Substitutions in a minibinder against a Corynebacterium DUF1963 protein

The target is a DUF1963 domain-containing protein from Corynebacterium, or possibly one domain of it.

Target sequence: MGNELEGLLFYGSFQHPYQLETQVSVFFNGDPDELLQRRIYPDCAVRVFTHEPSAEGSDTRFTCDYLNLTSIESGDEEGLIIVGQPEMIQEEEYYTDALDRDGWEFLMQIDEAGYPDDLATTYPFFYGALYLYWKPESGEVTAGYWQCS

Starting binder sequence: SRKYVFSRKQRKRIRMVLLFLKEVVEEEVDSEEAEYLAEKLGDFAEIFGKDEDEFSEEVIDELKEVLEKLIEILKGVDKFAVFAIKKLLKLFQ

The predicted pose of the binder on its target:
């Protein structure tokens, strides 16, 4: 984990939908131009890490300046976390071409329209959604793409 | 005439984008046209905030016109806002 987080901002941490002891932590590039230009796997400005939950579960030292989304339970908000099949905002085939070629499967969608209305004033994906993919055999998770209206 | 239908989630998304664009225009452009367009964005945000999922072609065409003018005002000023407007316009194709 040395310099892997350099230049990244913490987005949130979410329970893995199929490996309940695993957290999926999401970071994005703090440079808006990078986030805008690098939107689609394998060149996505979003980084994803899997890990065990913290034993404390309430360490806020790195989240005091960002949203702590781990307190929003999966499936309890109006469509914040979507599993099974992605709900596309823009229906373009080029979003998934490289993921399909490299053998990735859809894992989960984090949909910013599902957050409470007053949780934050802005969101990195412009009230859109982030789509995560994984390889079930290894447990490896990657950022697929993000979309907005 | 064509009718547009948007889910509750998509209407919320559109509304929030329109309110974001209103803020950007008000903060980044100082002209009478920009003030008018920002007011129109607020009016449309209210329309999408109502509990109605069906929209007339006339309403959507008026919104598209506003968005197209905003691209001209904001290009060279805020590339992220222009990106967001272009994505929003694709929903109305």
């Amino acid at each position: 984990m040395g310099n892997e987080l350099e230049g990244l901002l913490f987005y949130g941490s979410f329970q893995h939908p199929y490996q309940l002891e695993t957290q999926v932590s999401v970071f994005f590039n703090g440079d808006p131009d990078e986030l805008l230009q690098r939107r689609i796997y394998p060149d996505c400005a979003v980084r994803v890490f899997t890990h065990e939950p913290s034993a404390e579960g309430s360490d806020t030292r790195f989240t005091c300046d960002y949203l702590n989304l781990t307190s929003i339970e999966s499936g309890d908000e109006e469509g914040l976390i979507i599993v099974g099949q992605p709900e596309m905002i823009q229906e373009e085939e080029y979003y998934t071409d490289a993921l399909d070629r490299d053998g990735w499967e859809f894992l989960m969608q984090i949909d910013e329209a599902g957050y409470p209305d007053d949780l934050a004033t802005t969101y990195p994906f412009f009230y859109g959604a982030l789509y995560l993919y994984w390889k079930p055999e290894s447990g490896e998770v990657t950022a697929g793409y993000w979309q907005c209206s | 005439s064509r009718k547009y239908v948007f889910s509750r989630k998509q209407r919320k998304r559109i509304r929030m984008v329109l309110l974001f664009l209103k803020e950007v225009v008000e903060e980044e452009v100082d002209s009478e046209e920009a003030e008018y367009l920002a007011e129109k964005l607020g009016d449309f945000a209210e329309i999408f905030g109502k509990d109605e999922d069906e929209f007339s072609e006339e309403v959507i065409d008026e919104l598209k016109e506003v968005l197209e003018k905003l691209i001209e005002i904001l290009k060279g000023v805020d590339k992220f806002a222009v990106f967001a407007i272009k994505k929003l316009l694709k929903l109305f194709q």

Every structure and every verdict on binding here is computed, and none is measured.

Trial 1. K9R with L88D makes the binder much less likely to bind, by the model. In the starting design, Lys9 on helix 1 forms salt bridges with the target's Glu87 and Asp111, and Leu88 on helix 4 makes a backbone hydrogen bond with the target's Ser149. The variant has no reliable pose, so the loss cannot be traced to either substitution.

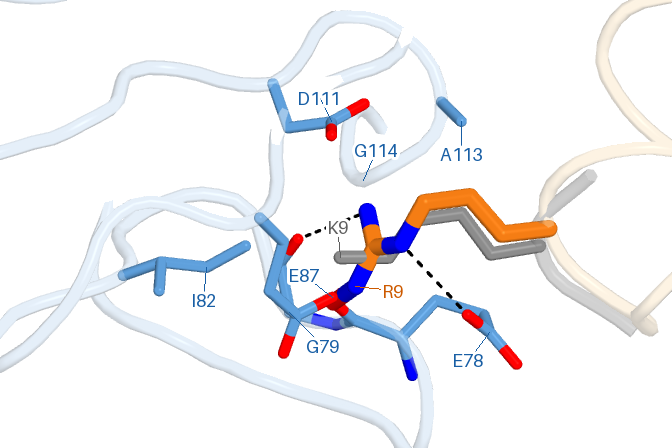
K9R near the target's Glu87, Asp111 and Ala113, with the old side chain gray, the new one orange and target residues blue. Here and below, any dashes link polar atoms that lie close in one sampled model; the text goes by what most predictions agree on, which may be fewer bonds.

Trial 2. With Q10Y, V17S and F80K, the model rates binding as less likely. Tyr10 trades a hydrogen bond to the target's Ser149 for one to its Met88 backbone, and rests on its Ile89. Ser17, like valine, only grazes the target. Lys80 keeps the phenylalanine's contacts with the target's Leu36 and Phe126, but a charge probably suits these nonpolar neighbours poorly.

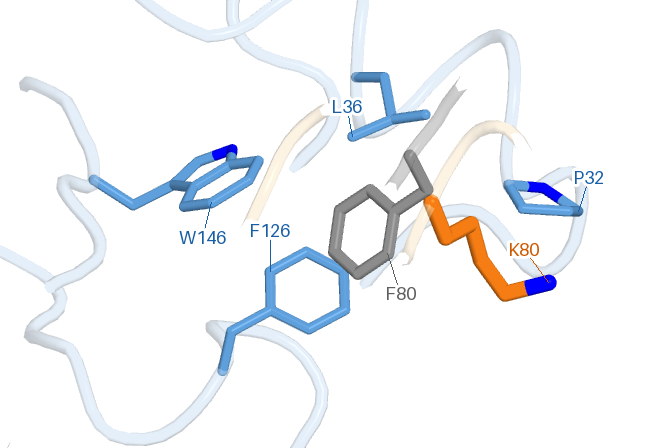
F80K beside the target's Pro32, Leu36, Phe126 and Trp146.

Trial 3. M16P and K79R lower the predicted likelihood of binding. Arg79 keeps the salt bridge to the target's Asp33 but loses the lysine's packing on Leu36. Pro16 still meets the target's Tyr127, yet the binder's Gln10 and Lys12 each lose a hydrogen bond, perhaps because proline distorts helix 1.

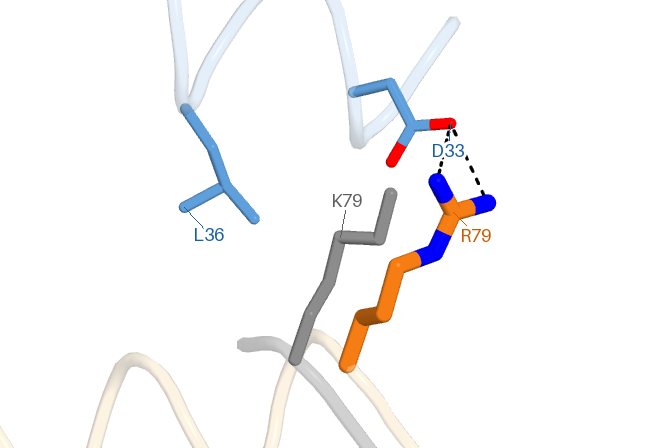
K79R beside the target's Asp33 and Leu36.

Trial 4. The variant carrying R13E and F80Y is far less likely to bind, by the model, and has no dependable pose. The binder's Arg13 had paired with the target's Asp111, hydrogen-bonded to its Tyr127 backbone and lain against Ile89, Ala113 and Tyr127. Glutamate would put like charges together, a plausible cause, although Tyr80 also brings a hydroxyl to a nonpolar patch.

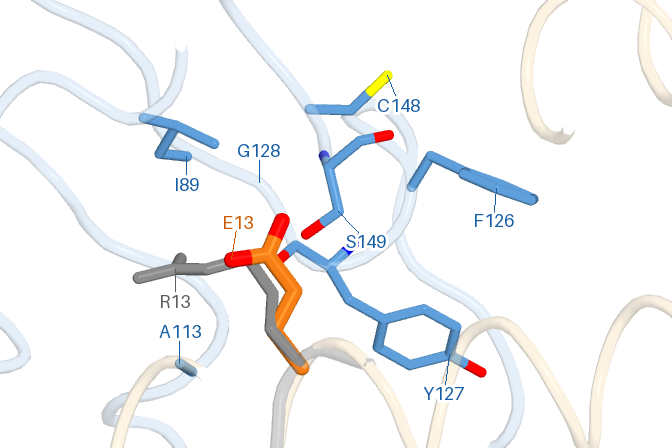
R13E, laid onto the earlier design's pose, near the target's Ile89, Ala113 and Tyr127.

Trial 5. V17T and D43E leave the modelled chance of binding about the same. Thr17 brushes the target's Phe126 and Tyr127, as valine did, and now Ser149 too. Position 43, on helix 2, makes no lasting contact in either form, and the binder's Ala84 slips off Phe126. Neither substitution is kept.

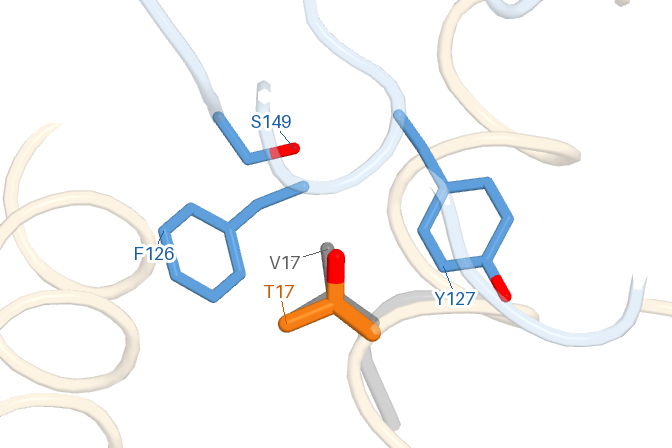
V17T beside the target's Phe126, Tyr127 and Ser149.

Trial 6. After R13L and F83W, binding is much less likely in the model, which cannot place the binder with confidence. Leucine can supply neither the arginine's salt bridge nor its side-chain hydrogen bond. Tryptophan may also be too large for the site that Phe83 fills among the target's Leu36, Arg39, Trp146 and Cys148.

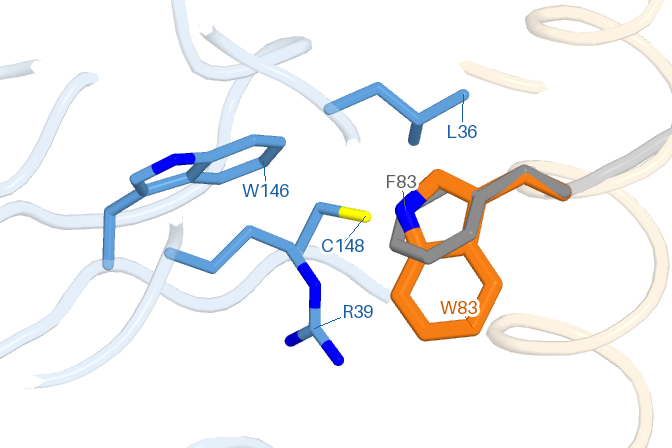
F83W, laid onto the earlier design's pose, among the target's Leu36, Arg39, Trp146 and Cys148.

Trial 7. F20W with K79N is about as likely to bind as the running best, by the model. Trp20 rests on the target's Phe126, as phenylalanine did. Asn79 gives up the contacts with the target's Asp33 and Leu36, while the binder's Lys87 and Lys90 gain salt bridges to its Glu93, possibly offsetting that loss. The starting design remains the running best.

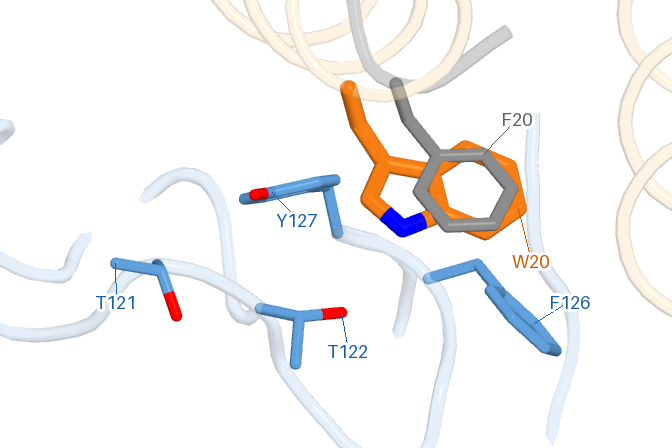
F20W beside the target's Thr122, Phe126 and Tyr127.

Trial 8. V17T, A84V and K87Q together make binding more likely, by the model. The binder's Lys87 sat close to the target's positive Arg39. Neutral Gln87 removes that pairing, stays against Cys148 and hydrogen-bonds through its backbone to the target's Gln90. Val84 offers the target's Phe126 more nonpolar surface than alanine did, while Thr17 remains marginal. Better packing and relief of repulsion may both contribute, and all three substitutions enter the running best.

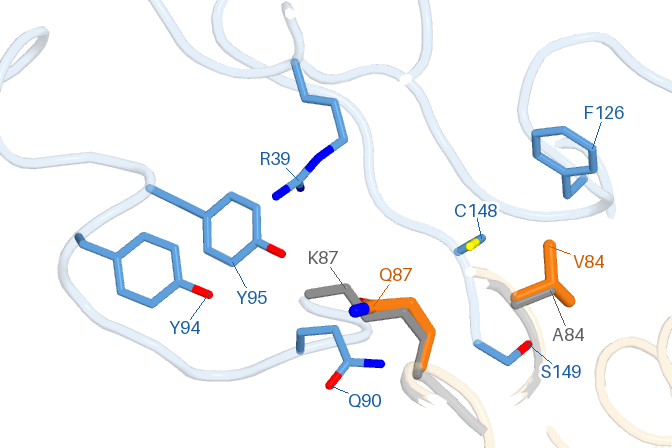
K87Q and A84V near the target's Arg39, Gln90, Phe126 and Cys148.

Trial 9. The model finds the binder less likely to bind with D78S and L91N. Loop position 78 stays clear of the target either way. Asn91 replaces the leucine's packing on the target's Ser149 with a hydrogen bond to its backbone, but the binder's Gln87 loses its hydrogen bond and Leu88 its packing on Ser149. The new polar contact apparently does not repay these losses.

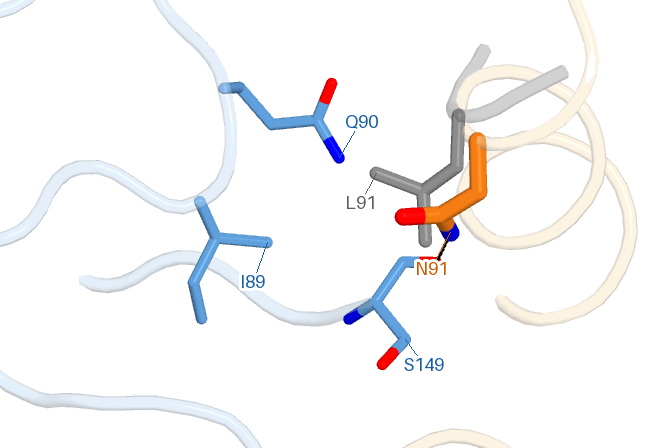
L91N beside the target's Ile89, Gln90 and Ser149.

Trial 10. R13L and Q87H sharply reduce the predicted likelihood of binding and leave no trustworthy pose. The binder's Gln87 had touched the target's Gln90 and Cys148, and the effect of histidine there is unknown. Every replacement of the binder's Arg13 so far has accompanied a lost pose, which suggests that its bonds to the target's Asp111 and Tyr127 anchor helix 1.

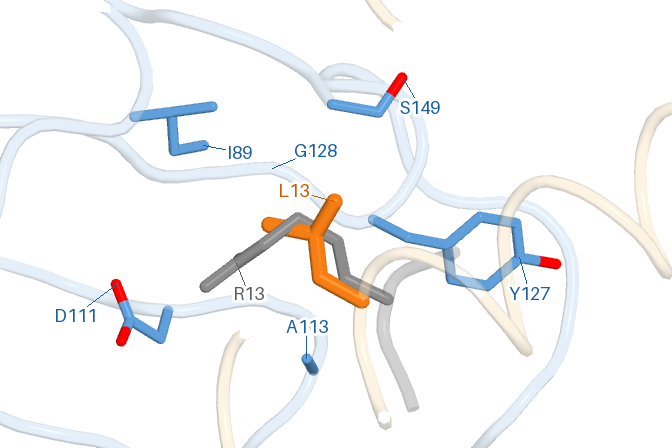
R13L near the target's Ile89, Asp111, Ala113 and Tyr127.

Trial 11. With M16L and F80M, the binder is more likely to bind, by the model. Leu16 takes over the methionine's contact with the target's Tyr127. In the running best, Phe80 lies on the target's Pro32, Asp33 and Leu36, whereas Met80 leaves Asp33 and reaches Phe126. A flexible, uncharged chain may fit this nonpolar surface better than a ring, though Leu16 could share the credit. Both are carried forward.

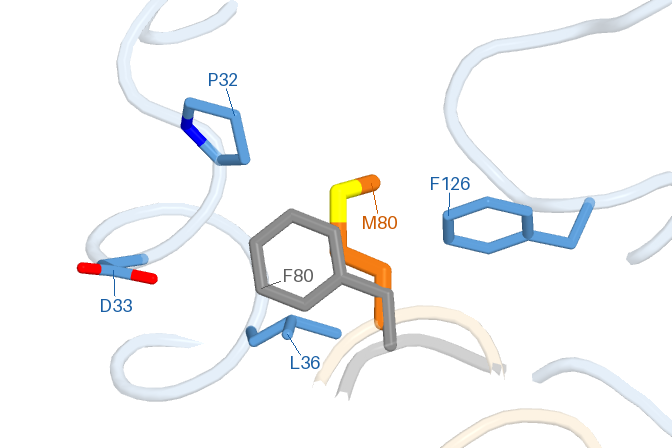
F80M beside the target's Pro32, Asp33, Leu36 and Phe126.

Trial 12. E28K plus Q87D leaves binding far less likely in the model. Position 28 has no stable contact before or after, and Asp87 keeps the glutamine's contacts with the target's Gln90 and Cys148. The binder's Lys90 loses its salt bridge to the target's Glu92, but the contacts hardly explain so large a drop. Despite the target's nearby Arg39, the acid gains no salt bridge.

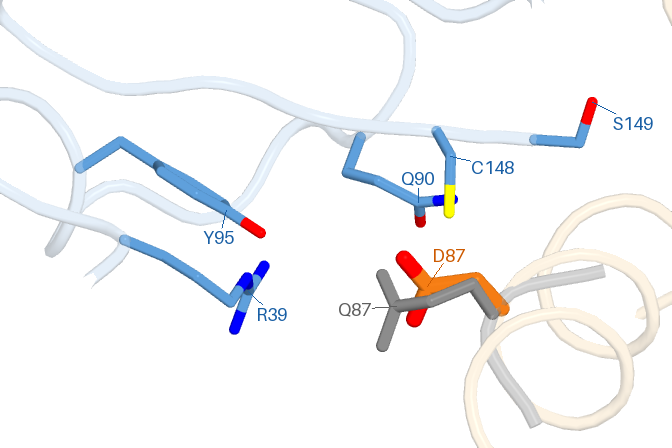
Q87D near the target's Arg39, Gln90 and Cys148.

Trial 13. K9A and F83G give a design that the model considers much less likely to bind. Ala9 loses the lysine's salt bridges to the target's Glu87 and Asp111 and its hydrogen bond to the Gly79 backbone. Gly83 vacates the site between the target's Leu36, Arg39, Trp146 and Cys148. The binder's Arg13 and Lys90 also lose bonds, suggesting that the whole interface loosens when both helices are stripped of a key side chain.

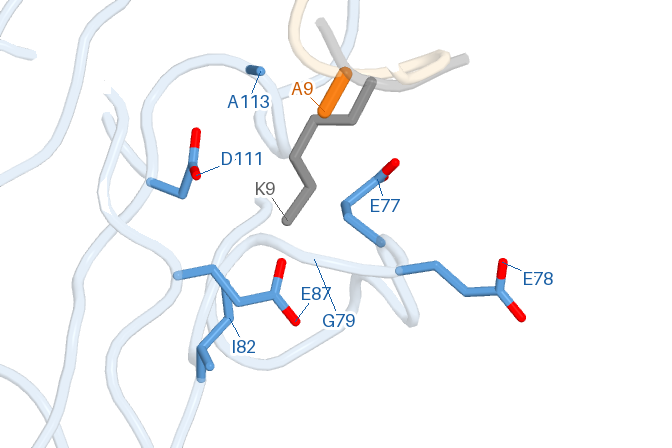
K9A near the target's Gly79, Glu87, Asp111 and Ala113.

Trial 14. F20R and F83Y raise the modelled likelihood of binding. Tyr83 preserves the phenylalanine's packing and adds a hydrogen bond to the target's Arg39, so its hydroxyl appears well placed. Arg20 is long enough to cover the target's Thr122, Phe126 and Tyr127, as Phe20 did. The binder's Leu21, Met80 and Val84 gain packing on the target's Phe126, Trp146 and Cys148 respectively, although Lys79 loses its salt bridge. The pair joins the running best, with neither tested alone.

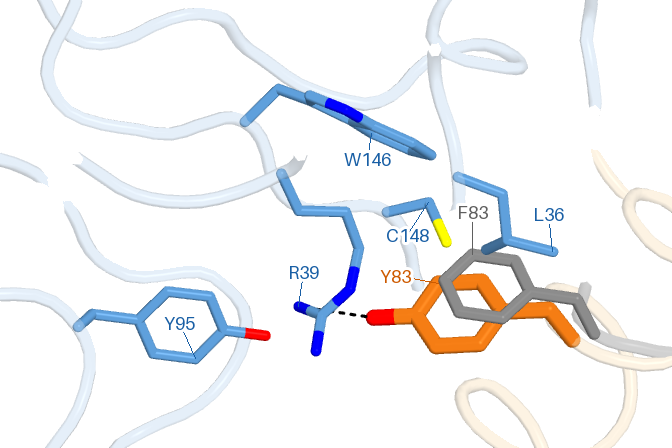
F83Y among the target's Leu36, Arg39, Trp146 and Cys148.

Trial 15. Binding becomes less likely, by the model, with R20A and V84L. Ala20 touches the target's Tyr127 but no longer reaches Thr122 or Phe126, and the binder's Leu21 also leaves Phe126. Leu84 meets the same target residues as valine, Phe126 and Cys148, so reduced coverage by helix 1 is the more evident explanation.

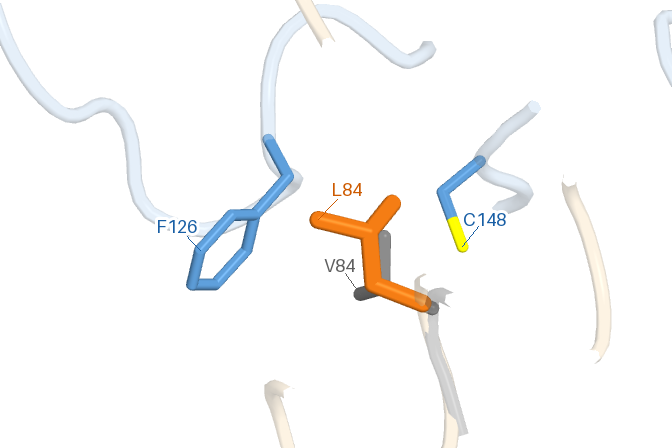
V84L beside the target's Phe126 and Cys148.

Trial 16. The combination of K12V, R20Y and L21A is far less likely to bind in the model. Val12 gives up the lysine's salt bridge to the target's Asp117 and hydrogen bond to its Ala113 backbone. Of the arginine's partners, Tyr20 retains only Phe126, from which Ala21 withdraws. The binder's Lys79 regains its salt bridge, but Met80 and Val84 lose packing. The damage is probably cumulative.

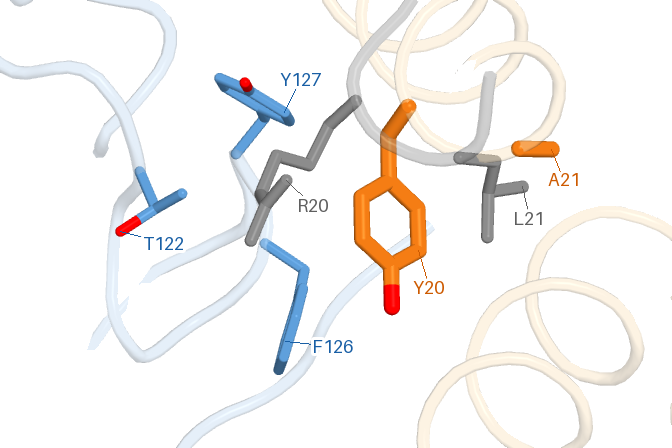
R20Y and L21A beside the target's Thr122, Phe126 and Tyr127.

Trial 17. M80W and Y83Q greatly lower the predicted chance of binding. Trp80 stays on the target's Pro32 and Leu36 and exchanges Trp146 for Phe126. Gln83 holds only the target's Leu36, losing the tyrosine's contacts with Arg39, Trp146 and Cys148. A flexible amide seems a poor replacement for the broad ring.

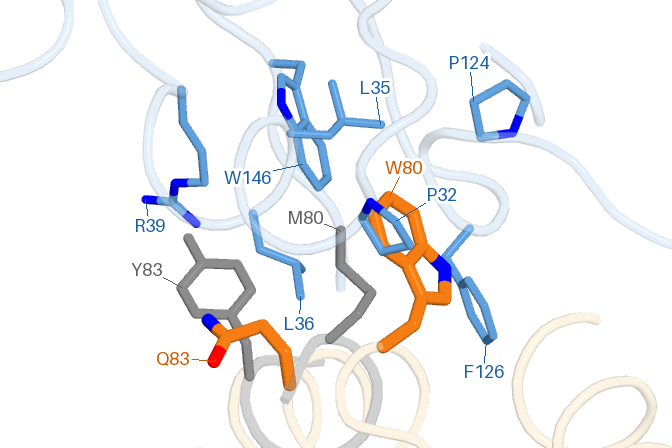
M80W and Y83Q near the target's Pro32, Leu36, Arg39, Phe126 and Trp146.

Trial 18. With R20H and Y83Q, the model makes binding much less likely. His20 keeps the target's Thr122 and Tyr127 but loses Phe126, as does the binder's Leu21. Gln83 again reaches only the target's Leu36, and the binder's Val84 again leaves Cys148. The same losses beside a different companion substitution strengthen the inference that position 83 needs its ring.

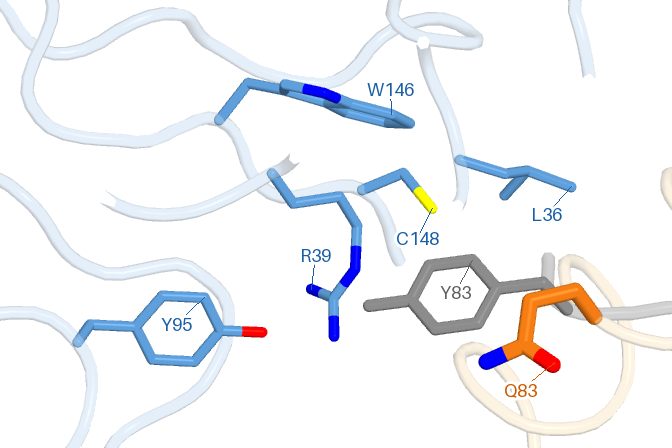
Y83Q among the target's Leu36, Arg39, Trp146 and Cys148.

The overall best is the design from trial 14, carrying M16L, V17T, F20R, F80M, F83Y, A84V and K87Q. By the model, it is far more likely to bind than the starting design, and its interface is predicted with confidence.

Final binder sequence: SRKYVFSRKQRKRIRLTLLRLKEVVEEEVDSEEAEYLAEKLGDFAEIFGKDEDEFSEEVIDELKEVLEKLIEILKGVDKMAVYVIKQLLKLFQ

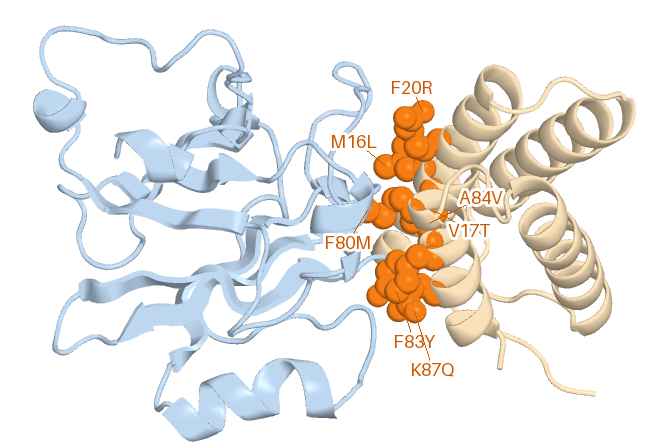
The final complex, with the target pale blue, the binder pale orange and side chains that differ from the start as orange spheres.

The predictions favor a binder that grips this target with helices 1 and 4, although every trial combines substitutions and each preference is therefore an inference. On helix 1, they favor Lys9, Lys12 and Arg13 facing the target's acidic Glu87, Asp111 and Asp117. Further along, the binder's Leu16, Thr17, Arg20, Leu21 and Val24 cover the surface around the target's Phe126 and Tyr127, with position 20 best served by a side chain that reaches both rings and Thr122.

On helix 4, they favor flexible, nonpolar methionine at 80 and tyrosine at 83, whose ring packs among the target's Leu36, Trp146 and Cys148 while it hydrogen-bonds to Arg39. Valine suits position 84 and neutral glutamine suits 87. The binder's Leu88 and Leu91 hold the target's Ser149, and its Lys90 pairs with Glu92.

The predictions argue against replacing the basic residues at binder positions 9, 12 and 13, putting proline in helix 1, shortening 20 or 21, placing a charge at 80 or 87, and removing the ring at 83.